Engineer: The target is Hit family protein 1 from Penicillium: MPLTPGHVLVAPRRHYEMLGDMGVQAGQEMGKWLPIISRVVTKTIFGEDPDRHWNVVQNNGARAAQVVPHVHFHIIPRPQTEGVHKPGFAMFGRGQRSELDDDEGEELSRAMRAELVQEIKRIHREEGIDLSADLVDRGKL

The starting design is a nanobody: DVQLQESGGGLVQAGGSLRLSCAASGSDEKIVIWGWWRQAPGKEREFVARILVKRYTHLADSVKGRFTISIDSAENTLALQMNRLKPEDTAVYYCFALVEQEYWGQGTQVTVSS

Here is the predicted structure of the unmutated complex.
């Protein structure tokens, strides 16, 4: 499991080995969901803290550290750390491989799913785009 | 459904302490985010503190070092210990829970006199 709670993977439904193999429609769909999932993940993990930092990482090819031959985007929350010489690095610390309790993983997934439902409602209200049908298909979280 | 009931508000001198409690009933074991927001007169509701999945605590910068948030498992209550209170902390404090949807308590008044 990754070192940060809230580390999620976003992947297209169809198989593409590398990013360049995706057609325009698949790319548009991915581009739509990456910001949405990013907002959901960071709101879940950081709440109302406006100082939200995260990575979106996608690797192509073995020399670029692609281990699984399928396109997948890592969304990695980066909570504030004061370096290895300061407290607060415990459960998200570098080199610490704490088991995420199976119950904790399920609860975090439930929290993200709840936040996703709220974000879809916000998008409908504020942007006029109804994504609720896609939510049923996107139960990956 | 979840029902939330706050208690512990009141009047206190600056520098003093108060402890707020929020009792949850109903489907409270499914709460994934449990926390406190506050609203001063004429201002928007603002975040104070929360616990994510009963483990990860987060506090607003304005209260870090002075407030502590915790869950009392024996009493199934969320607590907010507020120390070194300032007049700026005067507000109605609302208990908040996220399950499948957002649930809010009725609020409890905290008044800090100078």
């Amino acid at each position: 499991m990754p070192l940060t709670p809230g580390h999620v993977l976003v992947a297209p439904r169809r198989h593409y080995e590398m990013l360049g193999d995706m057609g325009v429609q698949a790319g548009q769909e991915m581009g739509k969901w990456l910001p949405i999932i990013s907002r959901v993940v960071t709101k879940t993990i950081f709440g109302e803290d406006p100082d939200r930092h995260w990575n979106v990482v996608q690797n192509n090819g073995a020399r670029a550290a692609q281990v699984v031959p399928h396109v997948h985007f890592h969304i990695i929350p980066r909570p504030q750390t004061e370096g290895v010489h300061k407290p607060g690095f415990a459960m998200f610390g570098r080199g610490q491989r704490s088991e995420l309790d199976d119950d904790e993983g399920e609860e975090l997934s439930r929290a993200m799913r709840a936040e996703l439902v709220q974000e879809i409602k916000r998008i409908h209200r504020e942007e006029g785009i109804d994504l609720s049908a896609d939510l049923v298909d996107r139960g990956k979280l | 459904d979840v029902q939330l009931q706050e208690s512990g508000g009141g009047l206190v001198q600056a520098g003093g302490s108060l402890r707020l409690s929020c009792a949850a009933s109903g489907s409270d074991e499914k709460i994934v985010i449990w926390g406190w927001w506050r609203q001063a007169p004429g201002k928007e509701r603002e975040f104070v503190a929360r616990i994510l999945v009963k483990r990860y605590t987060h506090l607003a910068d304005s209260v870090k070092g002075r407030f502590t948030i915790s869950i009392d498992s024996a009493e199934n209550t969320l607590a907010l210990q507020m120390n070194r209170l300032k007049p700026e902390d005067t507000a109605v404090y609302y208990c908040f829970a996220l399950v499948e949807q957002e649930y809010w308590g009725q609020g409890t008044q905290v008044t800090v006199s100078s």

How does it sit?

Analyst: Numbering runs sequentially along each chain, not by an antibody scheme. All structures and binding changes here are computed predictions, not measurements.

The binder lies across two helical stretches of the target. In CDR1, V32 rests on target R110 and A111, while CDR3's L98 meets A114 and E115. In CDR2, R50 hydrogen-bonds to the backbone of target T44 and I45, and H58 to that of I45. Binder L52 and V53 flank target L108, R55 pairs with target D101 and E104, and Y56 touches P5, F92 and E104. Framework W37 and F47 lie against target E48.

Engineer: Rate the binder replacement Q101->D: helps, hurts, or neutral?

Analyst: It helps predicted binding. Q101, in CDR3, only grazes target Q118, whereas aspartate forms a salt bridge with target K121. That charge pairing probably explains the gain, along with new packing by binder V32 on E107 and I33 on A111 and E115. This candidate becomes the template, the best design so far.

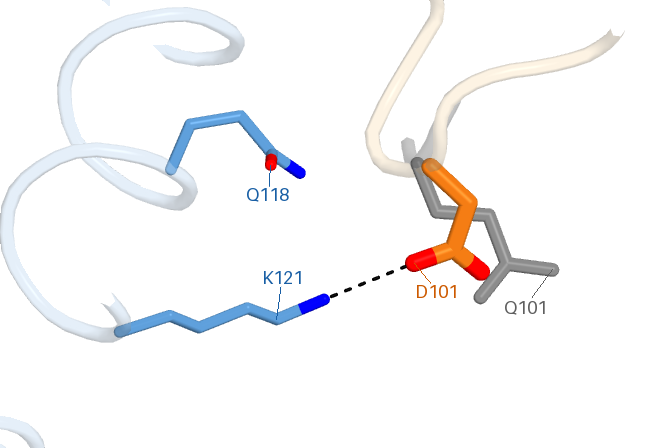
Q101->D beside target Q118 and K121, with the old side chain gray, the new one orange and target residues blue. Dashes in these pictures mark polar contacts in a single prediction; only those that persist from model to model count as bonds in the text.

Engineer: True or false: compared with the template, E102->K changes binding very little.

Analyst: False; predicted binding deteriorates sharply. E102, in CDR3, hardly reaches target Q118, and the lysine candidate has no reliable placement on the target. So faint a contact doesn't explain the loss. The template keeps E102.

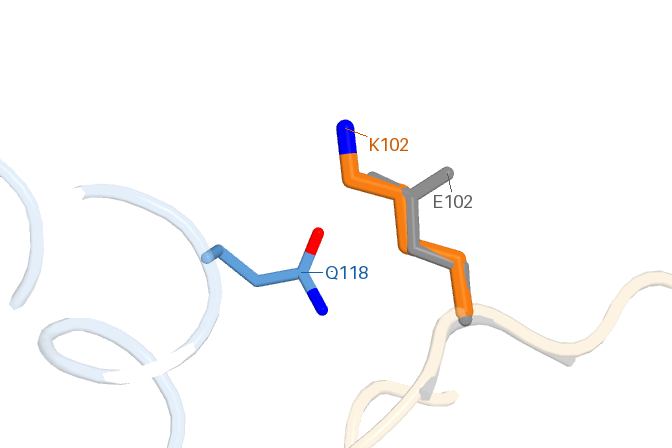
E102->K laid onto the template's pose, near target Q118.

Engineer: Is R55->I a gain or a loss?

Analyst: Seemingly a large loss in predicted binding. Binder R55 forms a salt bridge with target E104, and with isoleucine the complex cannot be modelled confidently. A short, uncharged side chain presumably leaves that acid without its partner. Arginine stays.

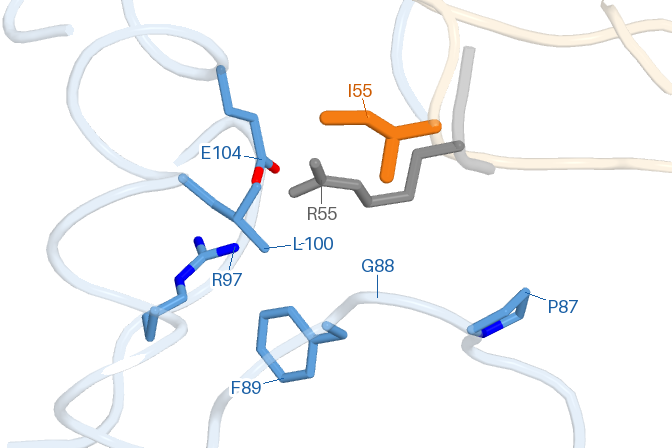
R55->I laid onto the template's pose, with target residues including R97, L100 and E104.

Engineer: With V32->Y and R55->K together, is the binder stronger or weaker?

Analyst: Stronger, in the prediction. Tyrosine keeps valine's packing on target E107, R110 and A111 and adds a hydrogen bond to R110. Lysine preserves the positive charge and the salt bridge to E104. The larger, polar ring may contribute, but the two replacements can't be credited separately. Both enter the template.

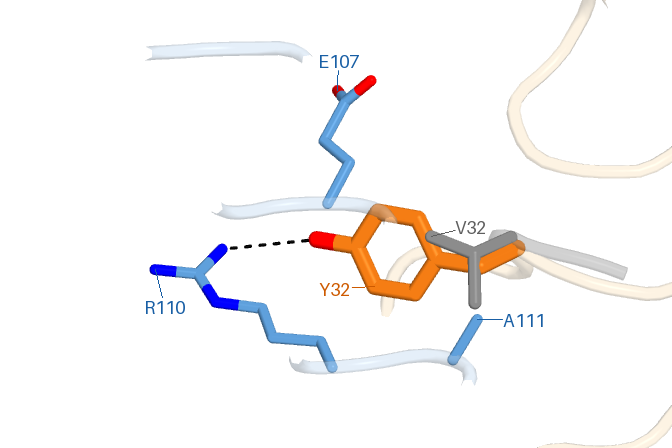
V32->Y against target E107, R110 and A111.

Engineer: Does H58->N help, hurt, or make no difference?

Analyst: It is predicted to help. In this template, binder H58 merely brushes target F46. The smaller asparagine lightly touches I45, F46 and G47, while binder R50 loses its packing on G47. These contacts offer no clear reason for the gain. N58 joins the template.

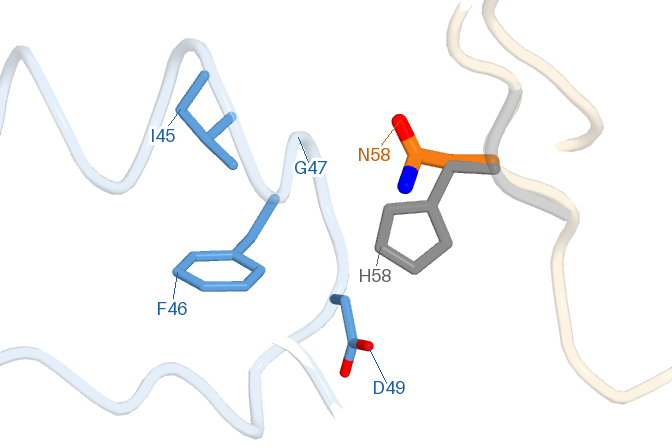
H58->N near target I45, F46, G47 and D49.

Engineer: True or false: L52->D with V53->L leaves binding much as it is.

Analyst: False; modelled binding falls steeply, and no trustworthy pose emerges. In the template, L52 nestles against target T44, I45 and L108, and V53 against E107 and L108. Putting a charge into that largely hydrophobic patch is probably costly, though leucine at 53 may also fit badly. Neither is kept.

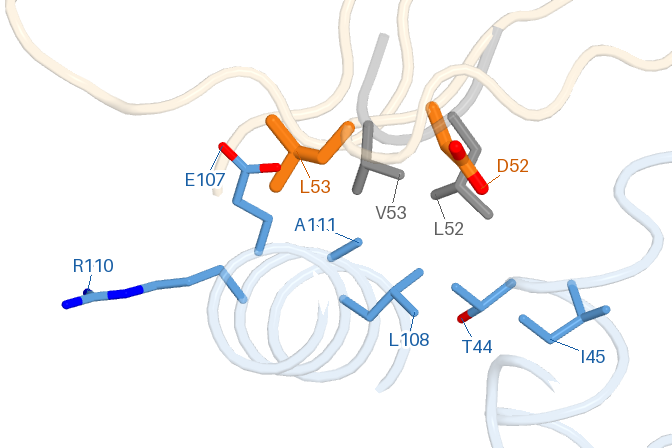
L52->D and V53->L laid onto the template's pose, by target T44, I45, E107 and L108.

Engineer: Would Y32->F with L52->V be a gain or a loss?

Analyst: A predicted loss. Phenylalanine retains tyrosine's packing on target E107, R110 and A111, but lacks the hydroxyl. The shorter valine only skims T44, L108 and A111. Binder R50 loses its hydrogen bond to I45, and V53 its packing on L108. New salt bridges from binder K30 to E107 and R50 to E115 apparently don't compensate. An underfilled patch is plausible, though either replacement could be responsible. The template stands.

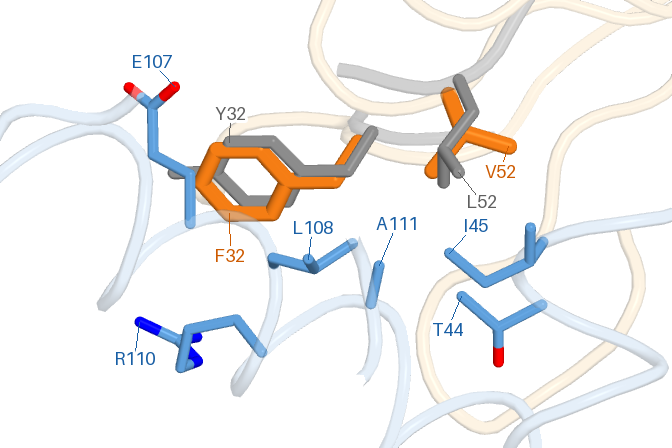
Y32->F and L52->V among target T44, I45, E107, L108, R110 and A111.

Engineer: Would D28->T make a stronger or weaker binder?

Analyst: Much weaker, as computed. Neither side chain at this CDR1 position has a lasting contact with the target. Yet binder Y32 loses its packing on E107 and I33 on A111, while E102 gains some on Q118. The effect may be indirect, through the shape of the loop. D28 remains.

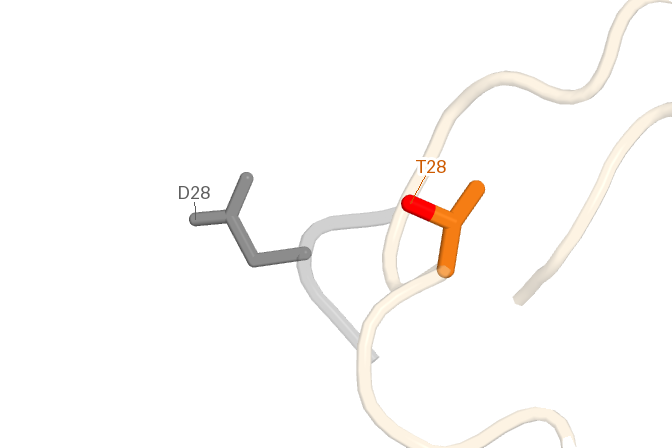
D28->T with the old binder laid onto the new pose and no target residue close enough to draw.

Engineer: Rate Y32->P with L98->I: helps, hurts, or neutral?

Analyst: The pair hurts predicted binding badly. Proline still meets target R110 and A111 but no longer E107. Binder L98 spans A114, E115 and Q118, whereas isoleucine holds only A114. Binder Y56 also loses its grip on E104, although K30 gains a salt bridge to E107. Thinner coverage of the helix is a likely cause, and both replacements are dropped.

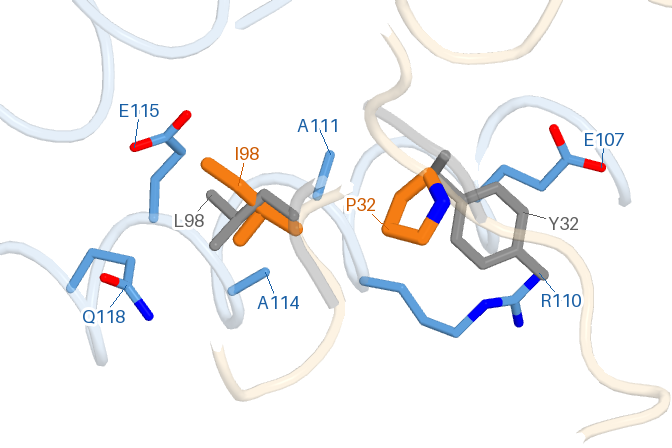
Y32->P and L98->I along target E107, R110, A111, A114, E115 and Q118.

Engineer: True or false: Y32->A with N58->Q has little effect.

Analyst: False; predicted binding deteriorates. Alanine retains only target A111 among tyrosine's partners. Glutamine reaches farther than asparagine and hydrogen-bonds to the backbone of target F46. Lost packing may outweigh that bond, or glutamine may itself be unfavorable. The template is unchanged.

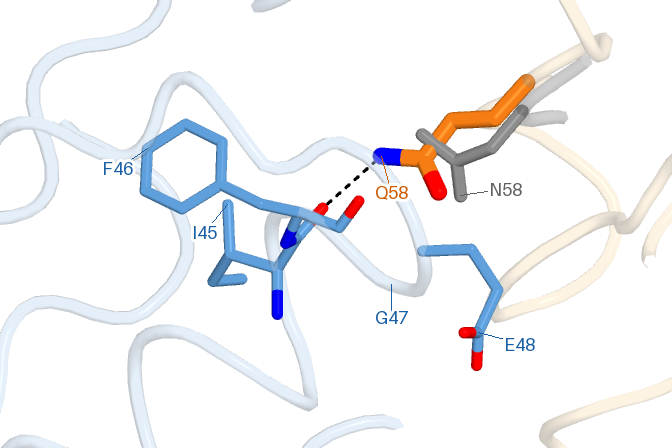
N58->Q beside target I45, F46, G47 and E48.

Engineer: On the current template, is E102->K a gain or a loss?

Analyst: Seemingly neither; the prediction is a wash. Lysine rests against target Q118, which glutamate scarcely touches. The same replacement fares far worse on the earlier template, so its effect seems to depend on the rest of the binder. E102 stays.

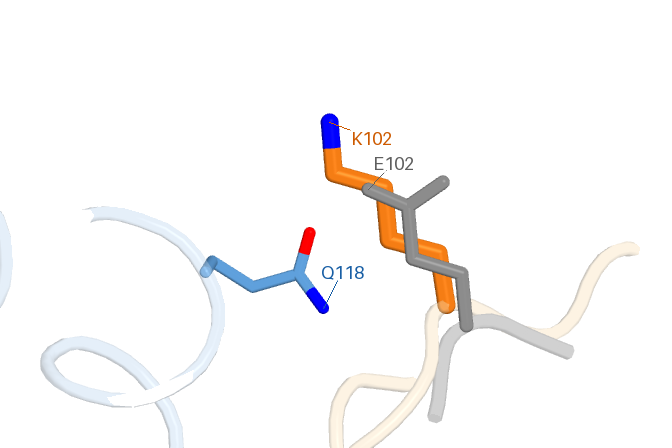
E102->K next to target Q118.

Engineer: With Y32->V and N58->Q, is the result stronger or weaker?

Analyst: Weaker, by prediction. Valine touches the same target residues as tyrosine, E107, R110 and A111, and glutamine again bonds to the F46 backbone. The contacts don't explain the decline, and it can't be assigned to the smaller residue at 32 or the longer one at 58. Neither carries forward.

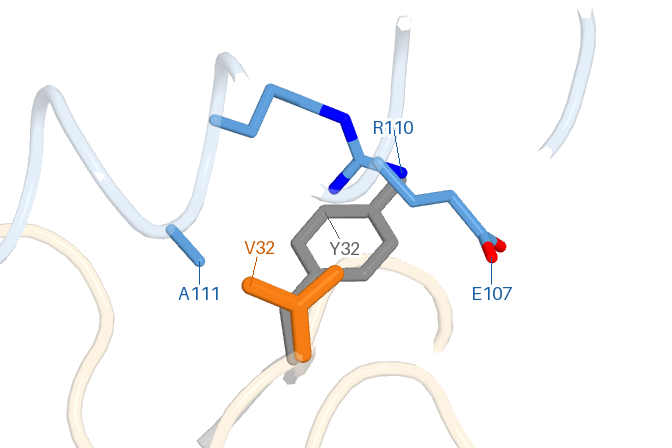
Y32->V facing target E107, R110 and A111.

Engineer: How would you rate V53->I: helpful, harmful, or neutral?

Analyst: Neutral for predicted binding. Isoleucine keeps valine's packing on target E107 and L108 and extends to E104. Both side chains branch close to the backbone, which may be why the exchange is tolerated. The template retains valine.

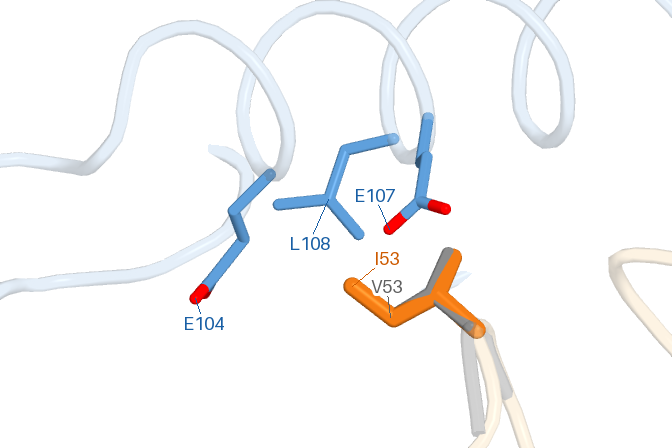
V53->I against target E104, E107 and L108.

Engineer: True or false: V53->L with L98->M changes binding very little.

Analyst: False; computed binding drops substantially. Leucine at 53 still meets target E107 and L108, but methionine holds only E115, giving up A114 and Q118. Binder Y32 loses E107, I33 loses A111 and L52 loses I45, although K30 gains a salt bridge to E107. Either change of shape could be unsettling the fit. Both are discarded.

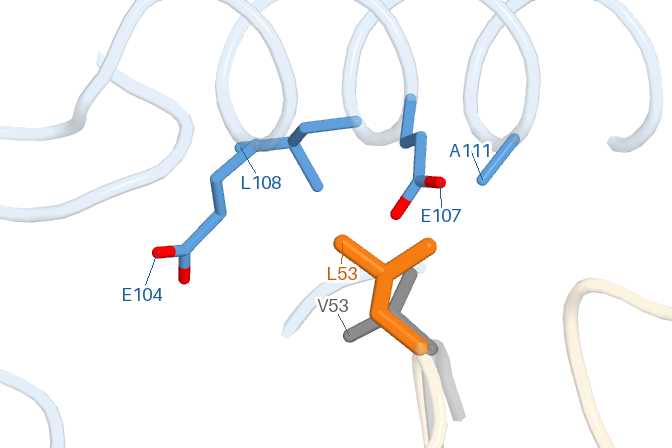
V53->L near target E104, E107, L108 and A111.

Engineer: In your view, is R50->Q a gain or a loss?

Analyst: Seemingly a heavy loss in predicted binding. Binder R50 hydrogen-bonds to the backbone of target T44 and I45, and the glutamine candidate finds no dependable pose. Arginine's reach and positive charge probably suit the carbonyls near this helix's end better than a shorter, neutral amide does. R50 stays.

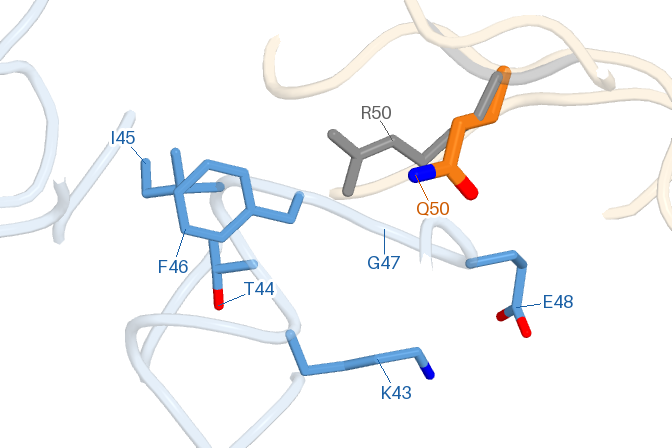
R50->Q laid onto the template's pose, beside target K43 through E48.

Engineer: Would you call the candidate with Y32->P and E102->L stronger or weaker?

Analyst: Weaker, as modelled. Proline keeps only target A111, losing E107 and R110, while leucine at 102 grazes Q118 just as glutamate does. Binder K30 again pairs with E107. The lost packing at 32 is a reasonable suspect, though it isn't isolated. The template holds.

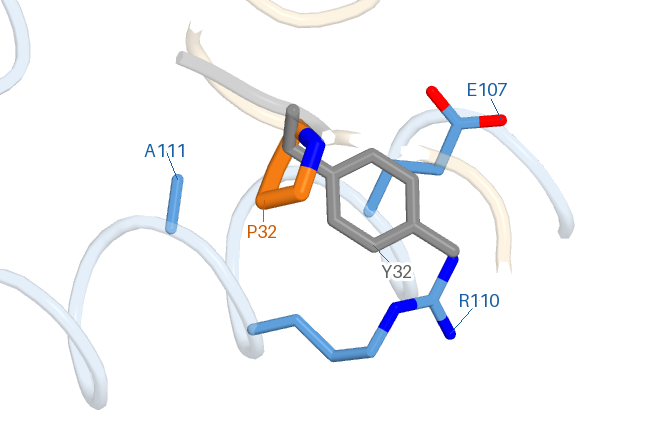
Y32->P by target E107, R110 and A111.

Engineer: Rate Y56->L: helps, hurts, or neutral?

Analyst: It greatly hurts predicted binding. Binder Y56 lies against target P5 and E104 and hydrogen-bonds to E104. Leucine makes only glancing contact with P5, and a new bond from binder K55 to the backbone of target E99 doesn't rescue it. The site seems to need tyrosine's ring, its hydroxyl, or both. Tyrosine stays.

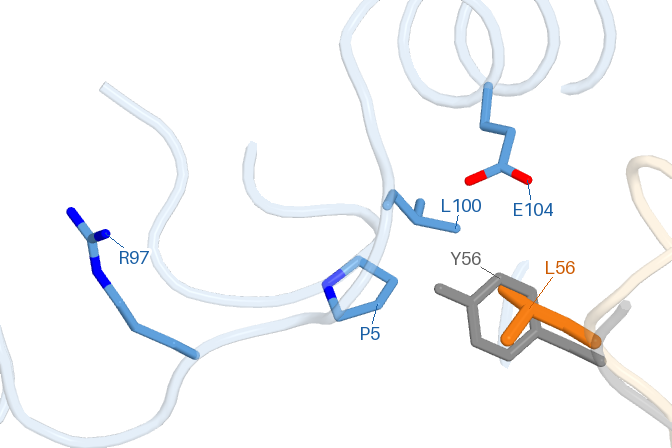
Y56->L among target P5, R97, L100 and E104.

Engineer: Which design comes out best?

Analyst: The template carrying V32->Y, R55->K, H58->N and Q101->D: DVQLQESGGGLVQAGGSLRLSCAASGSDEKIYIWGWWRQAPGKEREFVARILVKKYTNLADSVKGRFTISIDSAENTLALQMNRLKPEDTAVYYCFALVEDEYWGQGTQVTVSS

It is predicted to bind far better than the starting design, with moderate confidence in the interface.

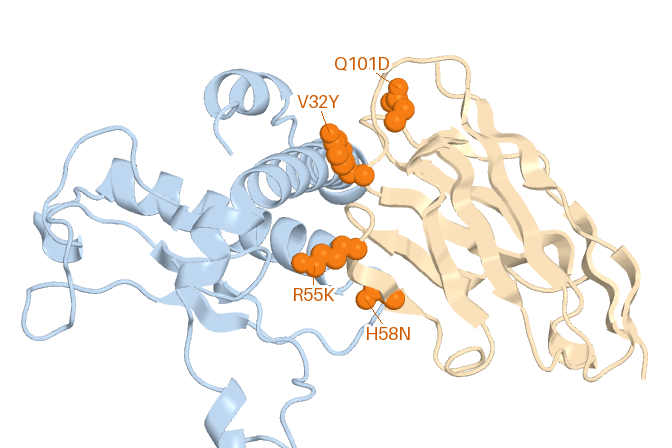
The whole final complex, with the target pale blue, the binder pale orange and side chains that differ from the start as orange spheres.

Engineer: What does this target want from a binder?

Analyst: The predictions favor broad coverage of the helix from target E104 to K121, with a complementary charge at each end: lysine or arginine at binder 55 for E104, and aspartate at 101 for K121. Between them, the best design places Y32 over E107, R110 and A111, I33 on A111 and E115, and L98 across A114, E115 and Q118. Binder E100 adds packing on V117 and a backbone hydrogen bond to Q118.

In CDR2, they favor arginine at 50 for the target's T44 and I45 backbone, leucine at 52 for the hydrophobic patch, valine or isoleucine at 53, and tyrosine at 56 for P5 and E104. Asparagine is preferred to histidine at 58. Framework W37 and F47 cover target E48 throughout the comparison of start and finish, but are never varied.

The single replacements to avoid are glutamine at 50, isoleucine at 55, leucine at 56 and threonine at 28, even though that position has no steady target contact. Lysine at 102 brings no predicted benefit. The predictions also disfavor candidates that shrink 32, shorten or charge 52, put leucine at 53 or glutamine at 58, or replace L98, though that evidence comes only from paired replacements.